Interviewer: The target is an N-acetyltransferase domain-containing protein from Alkanindiges.

Target sequence: MPIVDLRHYPYYLPLLAQWHFAEWAYLHPGCSIGMLEQDMQKYLQPDFLPSMFIMLDQQQLLGSSSIVANDLATRPQLSPWLANVYVHSSYRGQGMGRQLVQFAMQQAKAAGVKRLYLFTADQQAFYHSMGWQSLDHEIIEGTEQTIMCLDFD

Starting minibinder: MKKDLSPEEKEIVLKAFVQILHLLLDNRDKLTKEEVKDILEAFKKFAGEFMKHYIEMFLRFWDKANQ

This is the structural model for those sequences.
């Protein structure tokens, strides 16, 4: 199943925004889907950072991953980040999340990234299995998050 | 529409929208922009006014895709 850059298929943006909003709106009180869609316009610009990647199966949107400059406001010195890893509930449990993460890692490496970050509340073992290491912890909106990193050689 | 669509109903509409867009792009050499606009306006009338912004975004993409 191909993973492609949202820049070349921007008409998927509304559907992807609806999926992201349903998944993460509770972490962003006061954020509307319109505000999310406006923010997502950044992925349509030509610069690699940020980039949004989408998985397609014969035009069907399955999921996403992204590389972004900033993802945690308390850690502005950490950049870039793997973020927005999502697989629609109808397609979960089939290894697509791993493929989306691995694709984003490959794109970041090809773009010259030396260290990539993420934070996760409960997927530490998943990312550890792909070579990520725990770096730090932080409480975000009442939930403990693990900050992890991956070094490219 | 008398009421706002549920999240599930909006998802169905947006999936249908994407399929229509692929059909238009696959046939872009046979269609004018005005024909594309007419088709998408018919879809908006059926699906609801919330589609207006998404159609405008696609029409900007249409211009770039045909250059």
């Amino acid at each position: 199943m191909p993973i492609v850059d949202l820049r070349h298929y921007p008409y998927y943006l509304p559907l992807l925004a609806q999926w992201h909003f349903a998944e993460w709106a509770y972490l962003h009180p006061g954020c509307s889907i319109g505000m999310l869609e406006q923010d997502m316009q950044k992925y349509l610009q030509p610069d690699f950072l940020p980039s949004m990647f989408i998985m397609l199966d014969q035009q069907q949107l399955l999921g996403s991953s992204s590389i972004v400059a900033n993802d945690l406001a308390t850690r502005p010195q950490l950049s870039p980040w793997l973020a927005n890893v999502y697989v629609h509930s109808s397609y979960r449990g089939q290894g697509m999340g791993r493929q989306l993460v691995q694709f984003a890692m490959q794109q970041a490496k090809a773009a010259g990234v030396k260290r990539l970050y993420l934070f996760t509340a409960d997927q530490q073992a998943f990312y550890h299995s792909m070579g990520w290491q725990s770096l730090d912890h932080e409480i975000i909106e009442g939930t403990e998050q693990t900050i992890m990193c991956l070094d490219f050689d | 529409m008398k009421k706002d669509l549920s999240p599930e109903e909006k998802e169905i509409v947006l999936k249908a929208f994407v399929q229509i867009l692929h059909l238009l792009l696959d046939n872009r050499d046979k269609l004018t922009k005005e024909e594309v606009k007419d088709i998408l306006e018919a879809f908006k009338k059926f699906a609801g006014e919330f589609m207006k912004h998404y159609i405008e975004m696609f029409l900007r993409f249409w211009d770039k895709a045909n250059q």

Designer: Every structure and binding effect here is computed, not measured.

Interviewer: The first variant changes binder Lys10 to Glu, Glu11 to Lys, Tyr54 to Glu and Phe58 to Lys. On the target, Glu11 hydrogen-bonds to Trp19 and His88, Tyr54 contacts Pro14 and Glu37, and Lys10 and Phe58 graze Gln18 and Tyr11 respectively. Would you expect a better binder?

Designer: No, a far worse one, with no reliable pose. Reversing Glu11's charge or putting an acid near target Glu37 could be responsible. The start remains the reference.

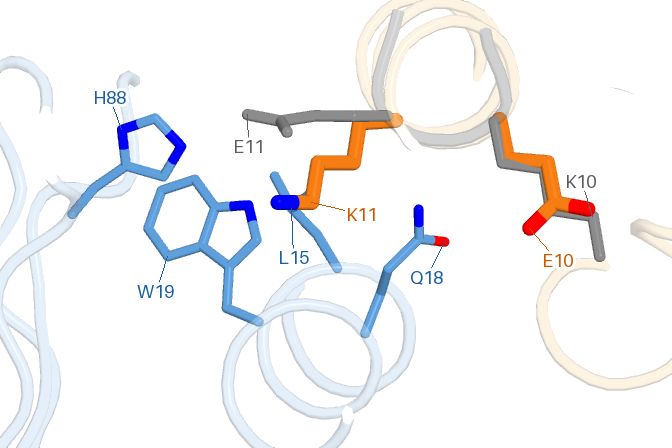
Binder Glu11 to Lys and Lys10 to Glu, overlaid on the starting pose near target Leu15, Gln18, Trp19 and His88, with old side chains gray, new ones orange and target residues blue. Only one of the repeated predictions is pictured each time, with dashes for its possible hydrogen bonds; a bond that most other predictions lack is treated as absent in the text.

Interviewer: How does the binder fare with Lys10 to Leu, Glu11 to Lys, Leu14 to Phe and Lys15 to Asn? Leu14 rests on target Pro14 and Leu15, and Lys15 on that same leucine.

Designer: Far worse in the prediction, again without a dependable pose. Glu11 to Lys recurs, but is not isolated.

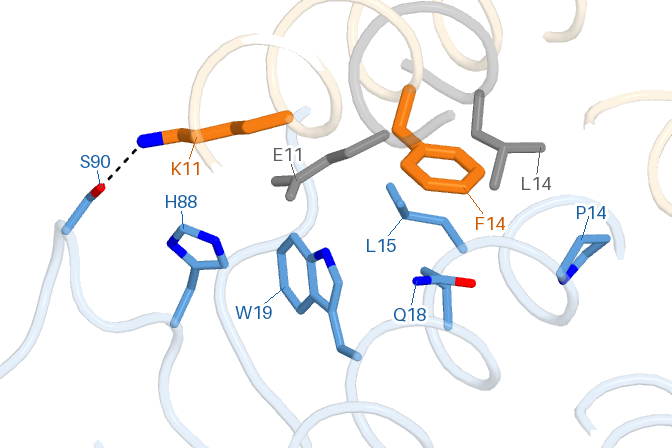
Binder Glu11 to Lys and Leu14 to Phe, near target Pro14, Leu15 and Trp19.

Interviewer: Do Glu11 to Ile, Lys15 to Arg, Leu25 to Trp and Met57 to Ile together favour binding? Leu25 touches target Tyr11, and Met57 target Pro14.

Designer: They are predicted to disfavour it, leaving the pose uncertain. All these variants remove Glu11, so its hydrogen bonding may matter, though other substitutions always accompany the loss.

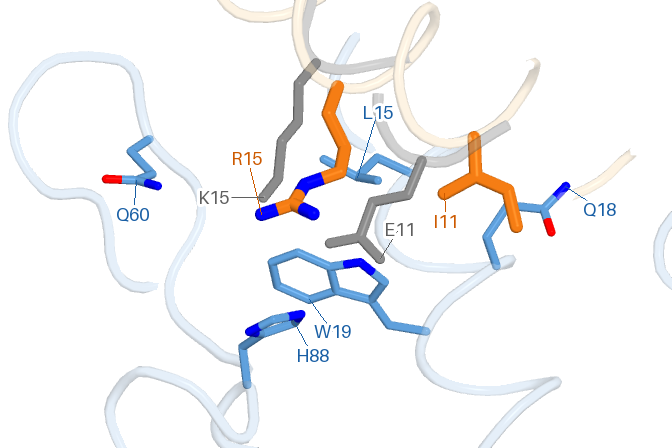
Binder Lys15 to Arg and Glu11 to Ile, near target Leu15, Trp19 and His88.

Interviewer: In the binder's first helix, His22 contacts target Tyr11, Tyr12 and Gln59, hydrogen-bonding to Tyr12. Will the target be bound less tightly after His22 to Asn?

Designer: No, far more tightly, as modelled, and this becomes the reference. Asn22 hydrogen-bonds to Tyr11 as well as Tyr12, and binder Asp26 gains a hydrogen bond to Gln59. A compact, neutral amide probably fits this polar spot better than a ring.

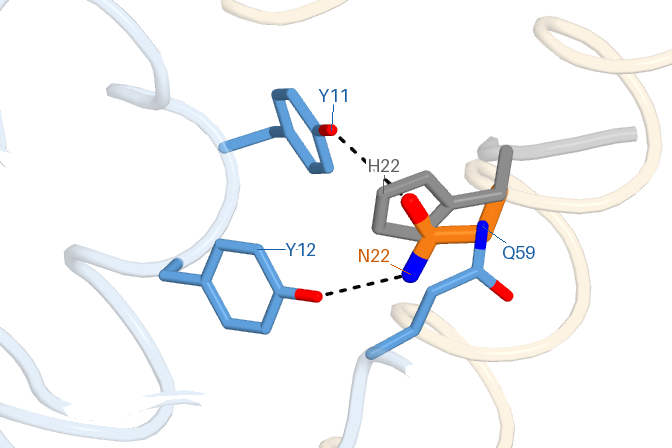
Binder His22 to Asn, beside target Tyr11, Tyr12 and Gln59.

Interviewer: If we change binder Lys10 to Arg, where the lysine skims target Gln18, do we lose affinity?

Designer: No, predicted affinity is about the same. Arginine lies against Gln18, apparently adding little, so the reference stands.

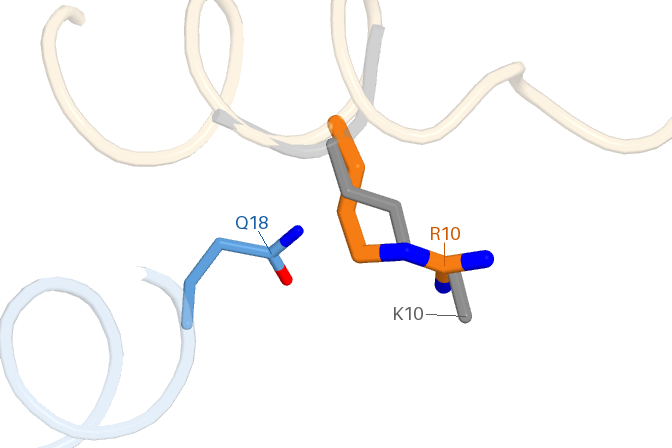
Binder Lys10 to Arg, beside target Gln18.

Interviewer: Binder Leu21 leans on target Tyr11. Would Leu21 to Ala give me a better binder?

Designer: Yes, a better one by prediction, and we carry it forward. Alanine still touches Tyr11. The contacts don't explain the gain, though a small, helix-friendly residue may give the ring more room.

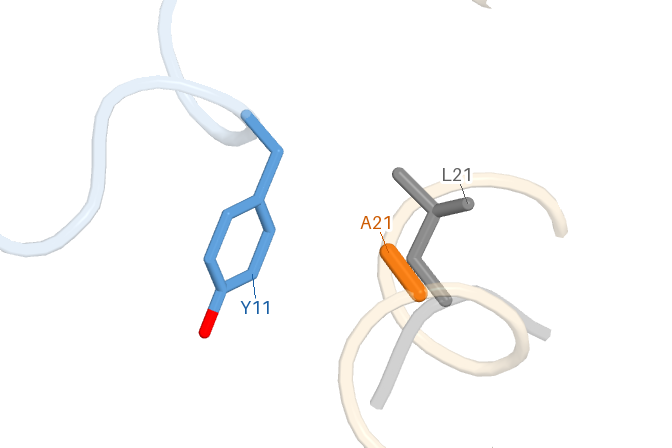
Binder Leu21 to Ala, beside target Tyr11.

Interviewer: Phe61, in the binder's third helix, covers target Pro10 and Tyr11. How does Phe61 to His compare?

Designer: It is computed to fare about equally. Histidine keeps those contacts, suggesting another flat ring can serve. The reference keeps Phe61.

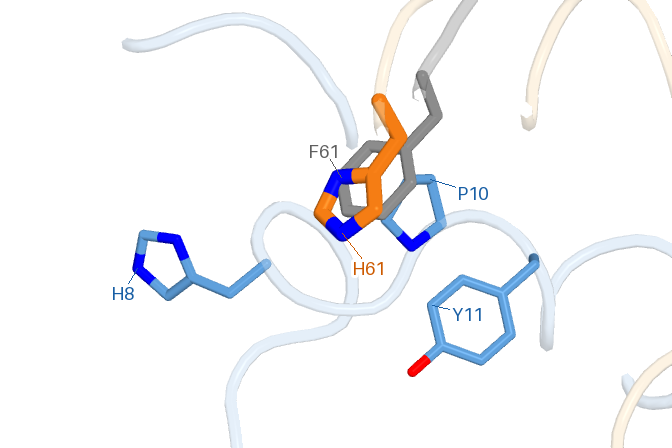
Binder Phe61 to His, near target His8, Pro10 and Tyr11.

Interviewer: Next come Lys10 to Arg, Val18 to Ile, Asp38 to Ser and His53 to Ile together. Val18 touches target Tyr12, while the others have no lasting contact in this reference. Does that favour binding?

Designer: It favours it in the prediction, giving a new reference. Ile18 reaches target Leu15 as well as Tyr12, while Arg10 hydrogen-bonds to Gln18 and forms a salt bridge with Glu37. Ile53 grazes Glu37, and Ser38 makes no stable contact. The hydrogen bonds from binder Glu11 to His88 and Asp26 to Gln59 disappear. Fuller packing and charge pairing may help, but no substitution can take the credit, and Arg10 alone makes little difference.

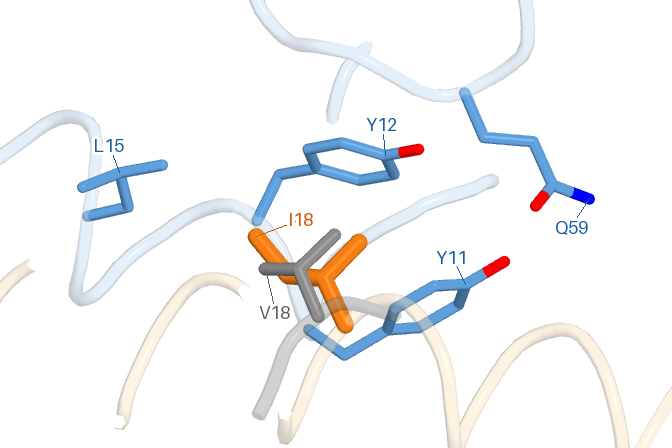
Binder Val18 to Ile, near target Tyr11, Tyr12 and Leu15.

Interviewer: Binder Asn22 hydrogen-bonds to target Tyr11 and Tyr12 and touches Gln59. Is binding less tight after Asn22 to Lys?

Designer: Yes, less tight in the model, so Asn22 stays. Lysine keeps only the Gln59 contact. Its long, charged side chain seems unable to reproduce the amide's bonds to the tyrosines.

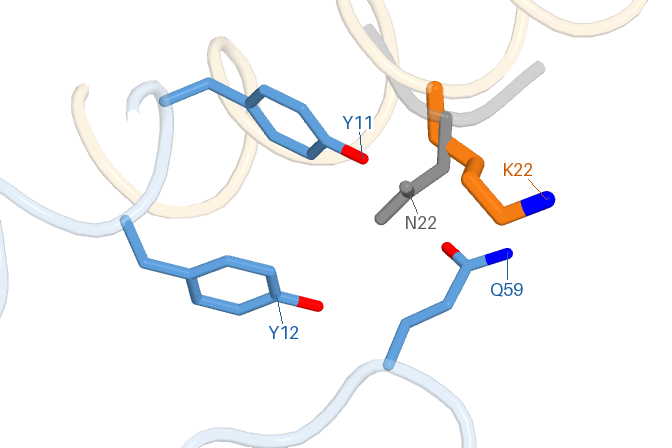
Binder Asn22 to Lys, beside target Tyr11, Tyr12 and Gln59.

Interviewer: Binder Pro7 hydrogen-bonds through its backbone to target Gln18. Do we lose affinity with Pro7 to Leu?

Designer: No, affinity is expected to hold, and the reference is unchanged. The backbone bond survives, presumably because it needs no particular side chain, and leucine's added packing against Gln18 brings no clear benefit.

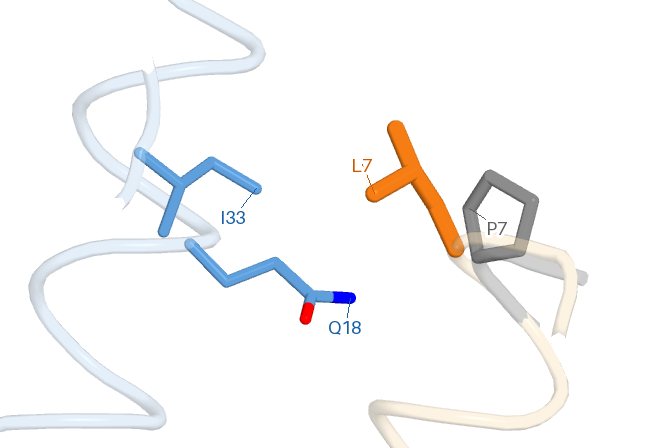
Binder Pro7 to Leu, near target Gln18 and Ile33.

Interviewer: Binder Phe61 now contacts target His8, Pro10 and Tyr11. Would Phe61 to Leu give a better binder?

Designer: No, a worse one is predicted. Leucine retains Pro10 and Tyr11 but misses His8, while binder Met57 leaves target Pro14 and Phe58 leaves Tyr11. Since histidine is tolerated, ring shape probably matters more than hydrophobicity alone.

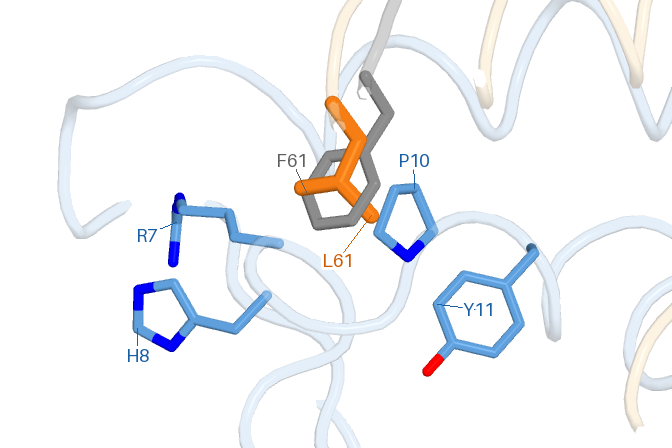
Binder Phe61 to Leu, near target His8, Pro10 and Tyr11.

Interviewer: Binder Phe17 sits against target Tyr11. How does Phe17 to Tyr fare?

Designer: About equally, by prediction. The ring keeps its contact and the hydroxyl finds no evident partner. Phe17 stays.

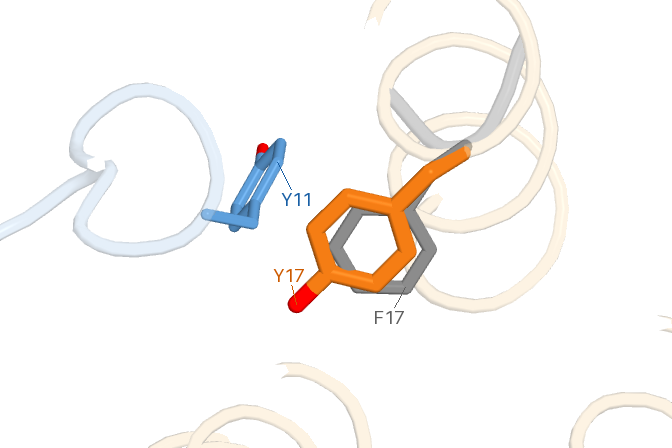
Binder Phe17 to Tyr, beside target Tyr11.

Interviewer: Consider Lys15 to Leu, Ile18 to Met, Ala21 to Ser and Asn22 to Ser. Between them, the old residues contact target Tyr11, Tyr12, Leu15 and Gln59. Is binding favoured or disfavoured?

Designer: Strongly disfavoured in the prediction, with no trustworthy pose. Losing the amide at 22 or the branched shape at 18 might contribute, but the effects can't be separated.

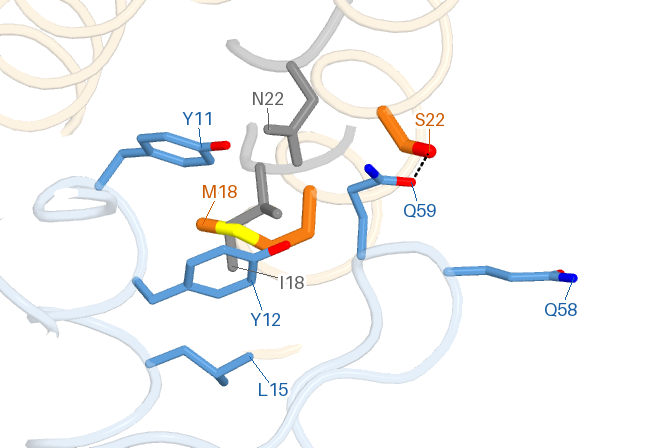
Binder Ile18 to Met and Asn22 to Ser, near target Tyr11, Tyr12, Leu15 and Gln59.

Interviewer: Glu49, in the binder's third helix, has no persistent target contact. Will Glu49 to Asp loosen binding?

Designer: No, modelled binding is about equally tight. Aspartate keeps the charge and also stays clear of the target, which likely explains it. The reference stands.

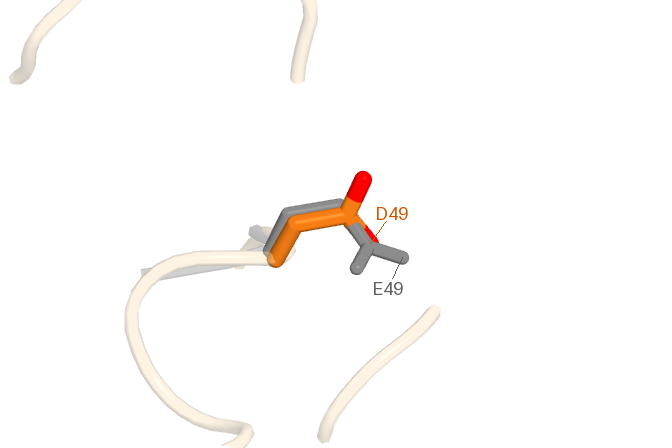
Binder Glu49 to Asp, with no target residue close enough to draw.

Interviewer: If we change binder Asn22 to Asp, replacing the amide that bonds to target Tyr11 and Tyr12, do we lose affinity?

Designer: Yes, predicted affinity falls. Aspartate hydrogen-bonds to Tyr11 and Gln59 but loses Tyr12. It is similar in size, yet charged and unable to donate a side-chain hydrogen bond, which may be the difficulty.

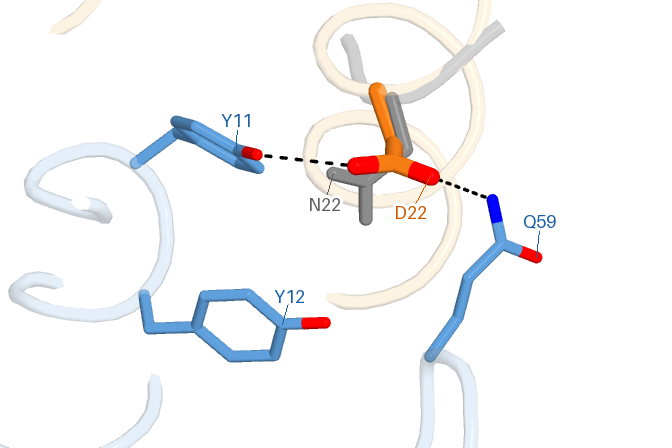
Binder Asn22 to Asp, beside target Tyr11, Tyr12 and Gln59.

Interviewer: Binder Ile18 nestles against target Tyr12 and Leu15. Would Ile18 to Phe give a better binder?

Designer: No, the prediction is far worse, with no convincing pose. A space that accepts valine or isoleucine is probably too tight for a rigid ring.

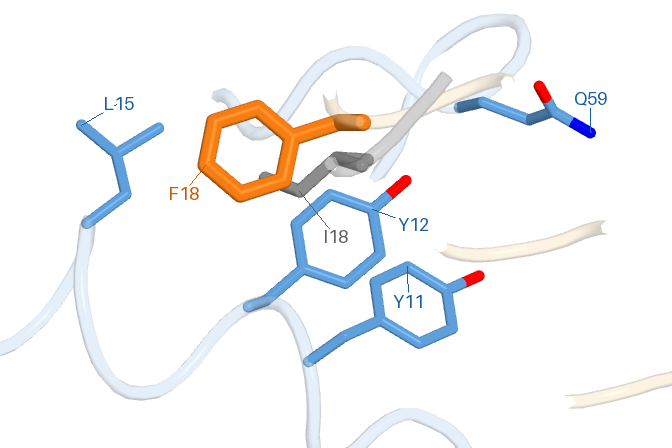
Binder Ile18 to Phe, near target Tyr11, Tyr12 and Leu15.

Interviewer: How does binder Phe61 to Ser fare, replacing the ring on target His8, Pro10 and Tyr11?

Designer: Far worse, as computed. Serine only brushes Pro10, and binder Met57 loses target Pro14. It seems too small to cover this patch, even compared with leucine.

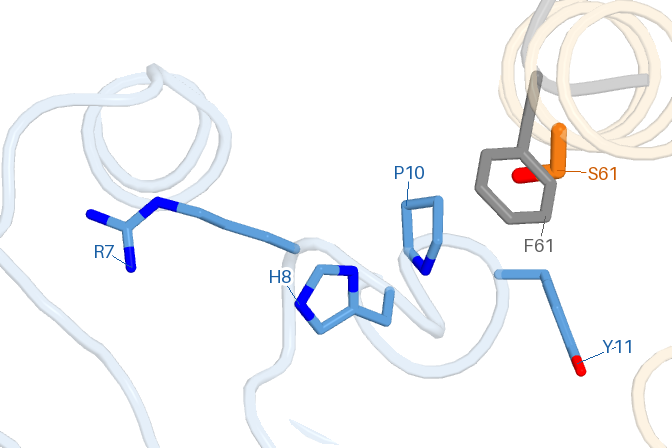
Binder Phe61 to Ser, near target His8, Pro10 and Tyr11.

Interviewer: Which design is best overall?

Designer: The reference carrying Lys10 to Arg, Val18 to Ile, Leu21 to Ala, His22 to Asn, Asp38 to Ser and His53 to Ile. It is predicted to bind far better than the start, with a confidently modelled interface.

Final sequence: MKKDLSPEEREIVLKAFIQIANLLLDNRDKLTKEEVKSILEAFKKFAGEFMKIYIEMFLRFWDKANQ

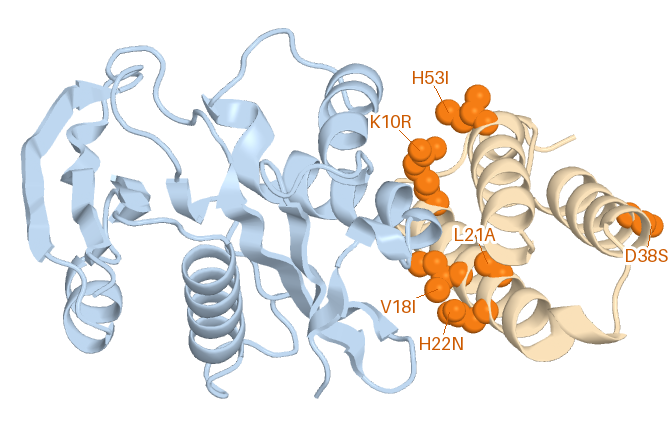
The final complex, with the target pale blue, the binder pale orange and side chains that differ from the start as orange spheres.

Interviewer: What does this target want from a binder?

Designer: The predictions favour the binder's first and third helices enclosing target Tyr11 and covering nearby Pro10, Tyr12, Pro14 and Leu15. The clearest preferences in the binder are a neutral amide at 22 to hydrogen-bond with the tyrosines, small alanine at 21, a flat ring at 61, and a branched aliphatic residue at 18.

Binder Glu11 against target Trp19, and Arg10 and Tyr54 against Glu37, supply polar contacts whose individual value is less certain. Positions 7, 17 and 49 tolerate the substitutions tried. The predictions argue against charge at 22, a bulky ring at 18, losing the ring at 61 and, more tentatively, replacing Glu11.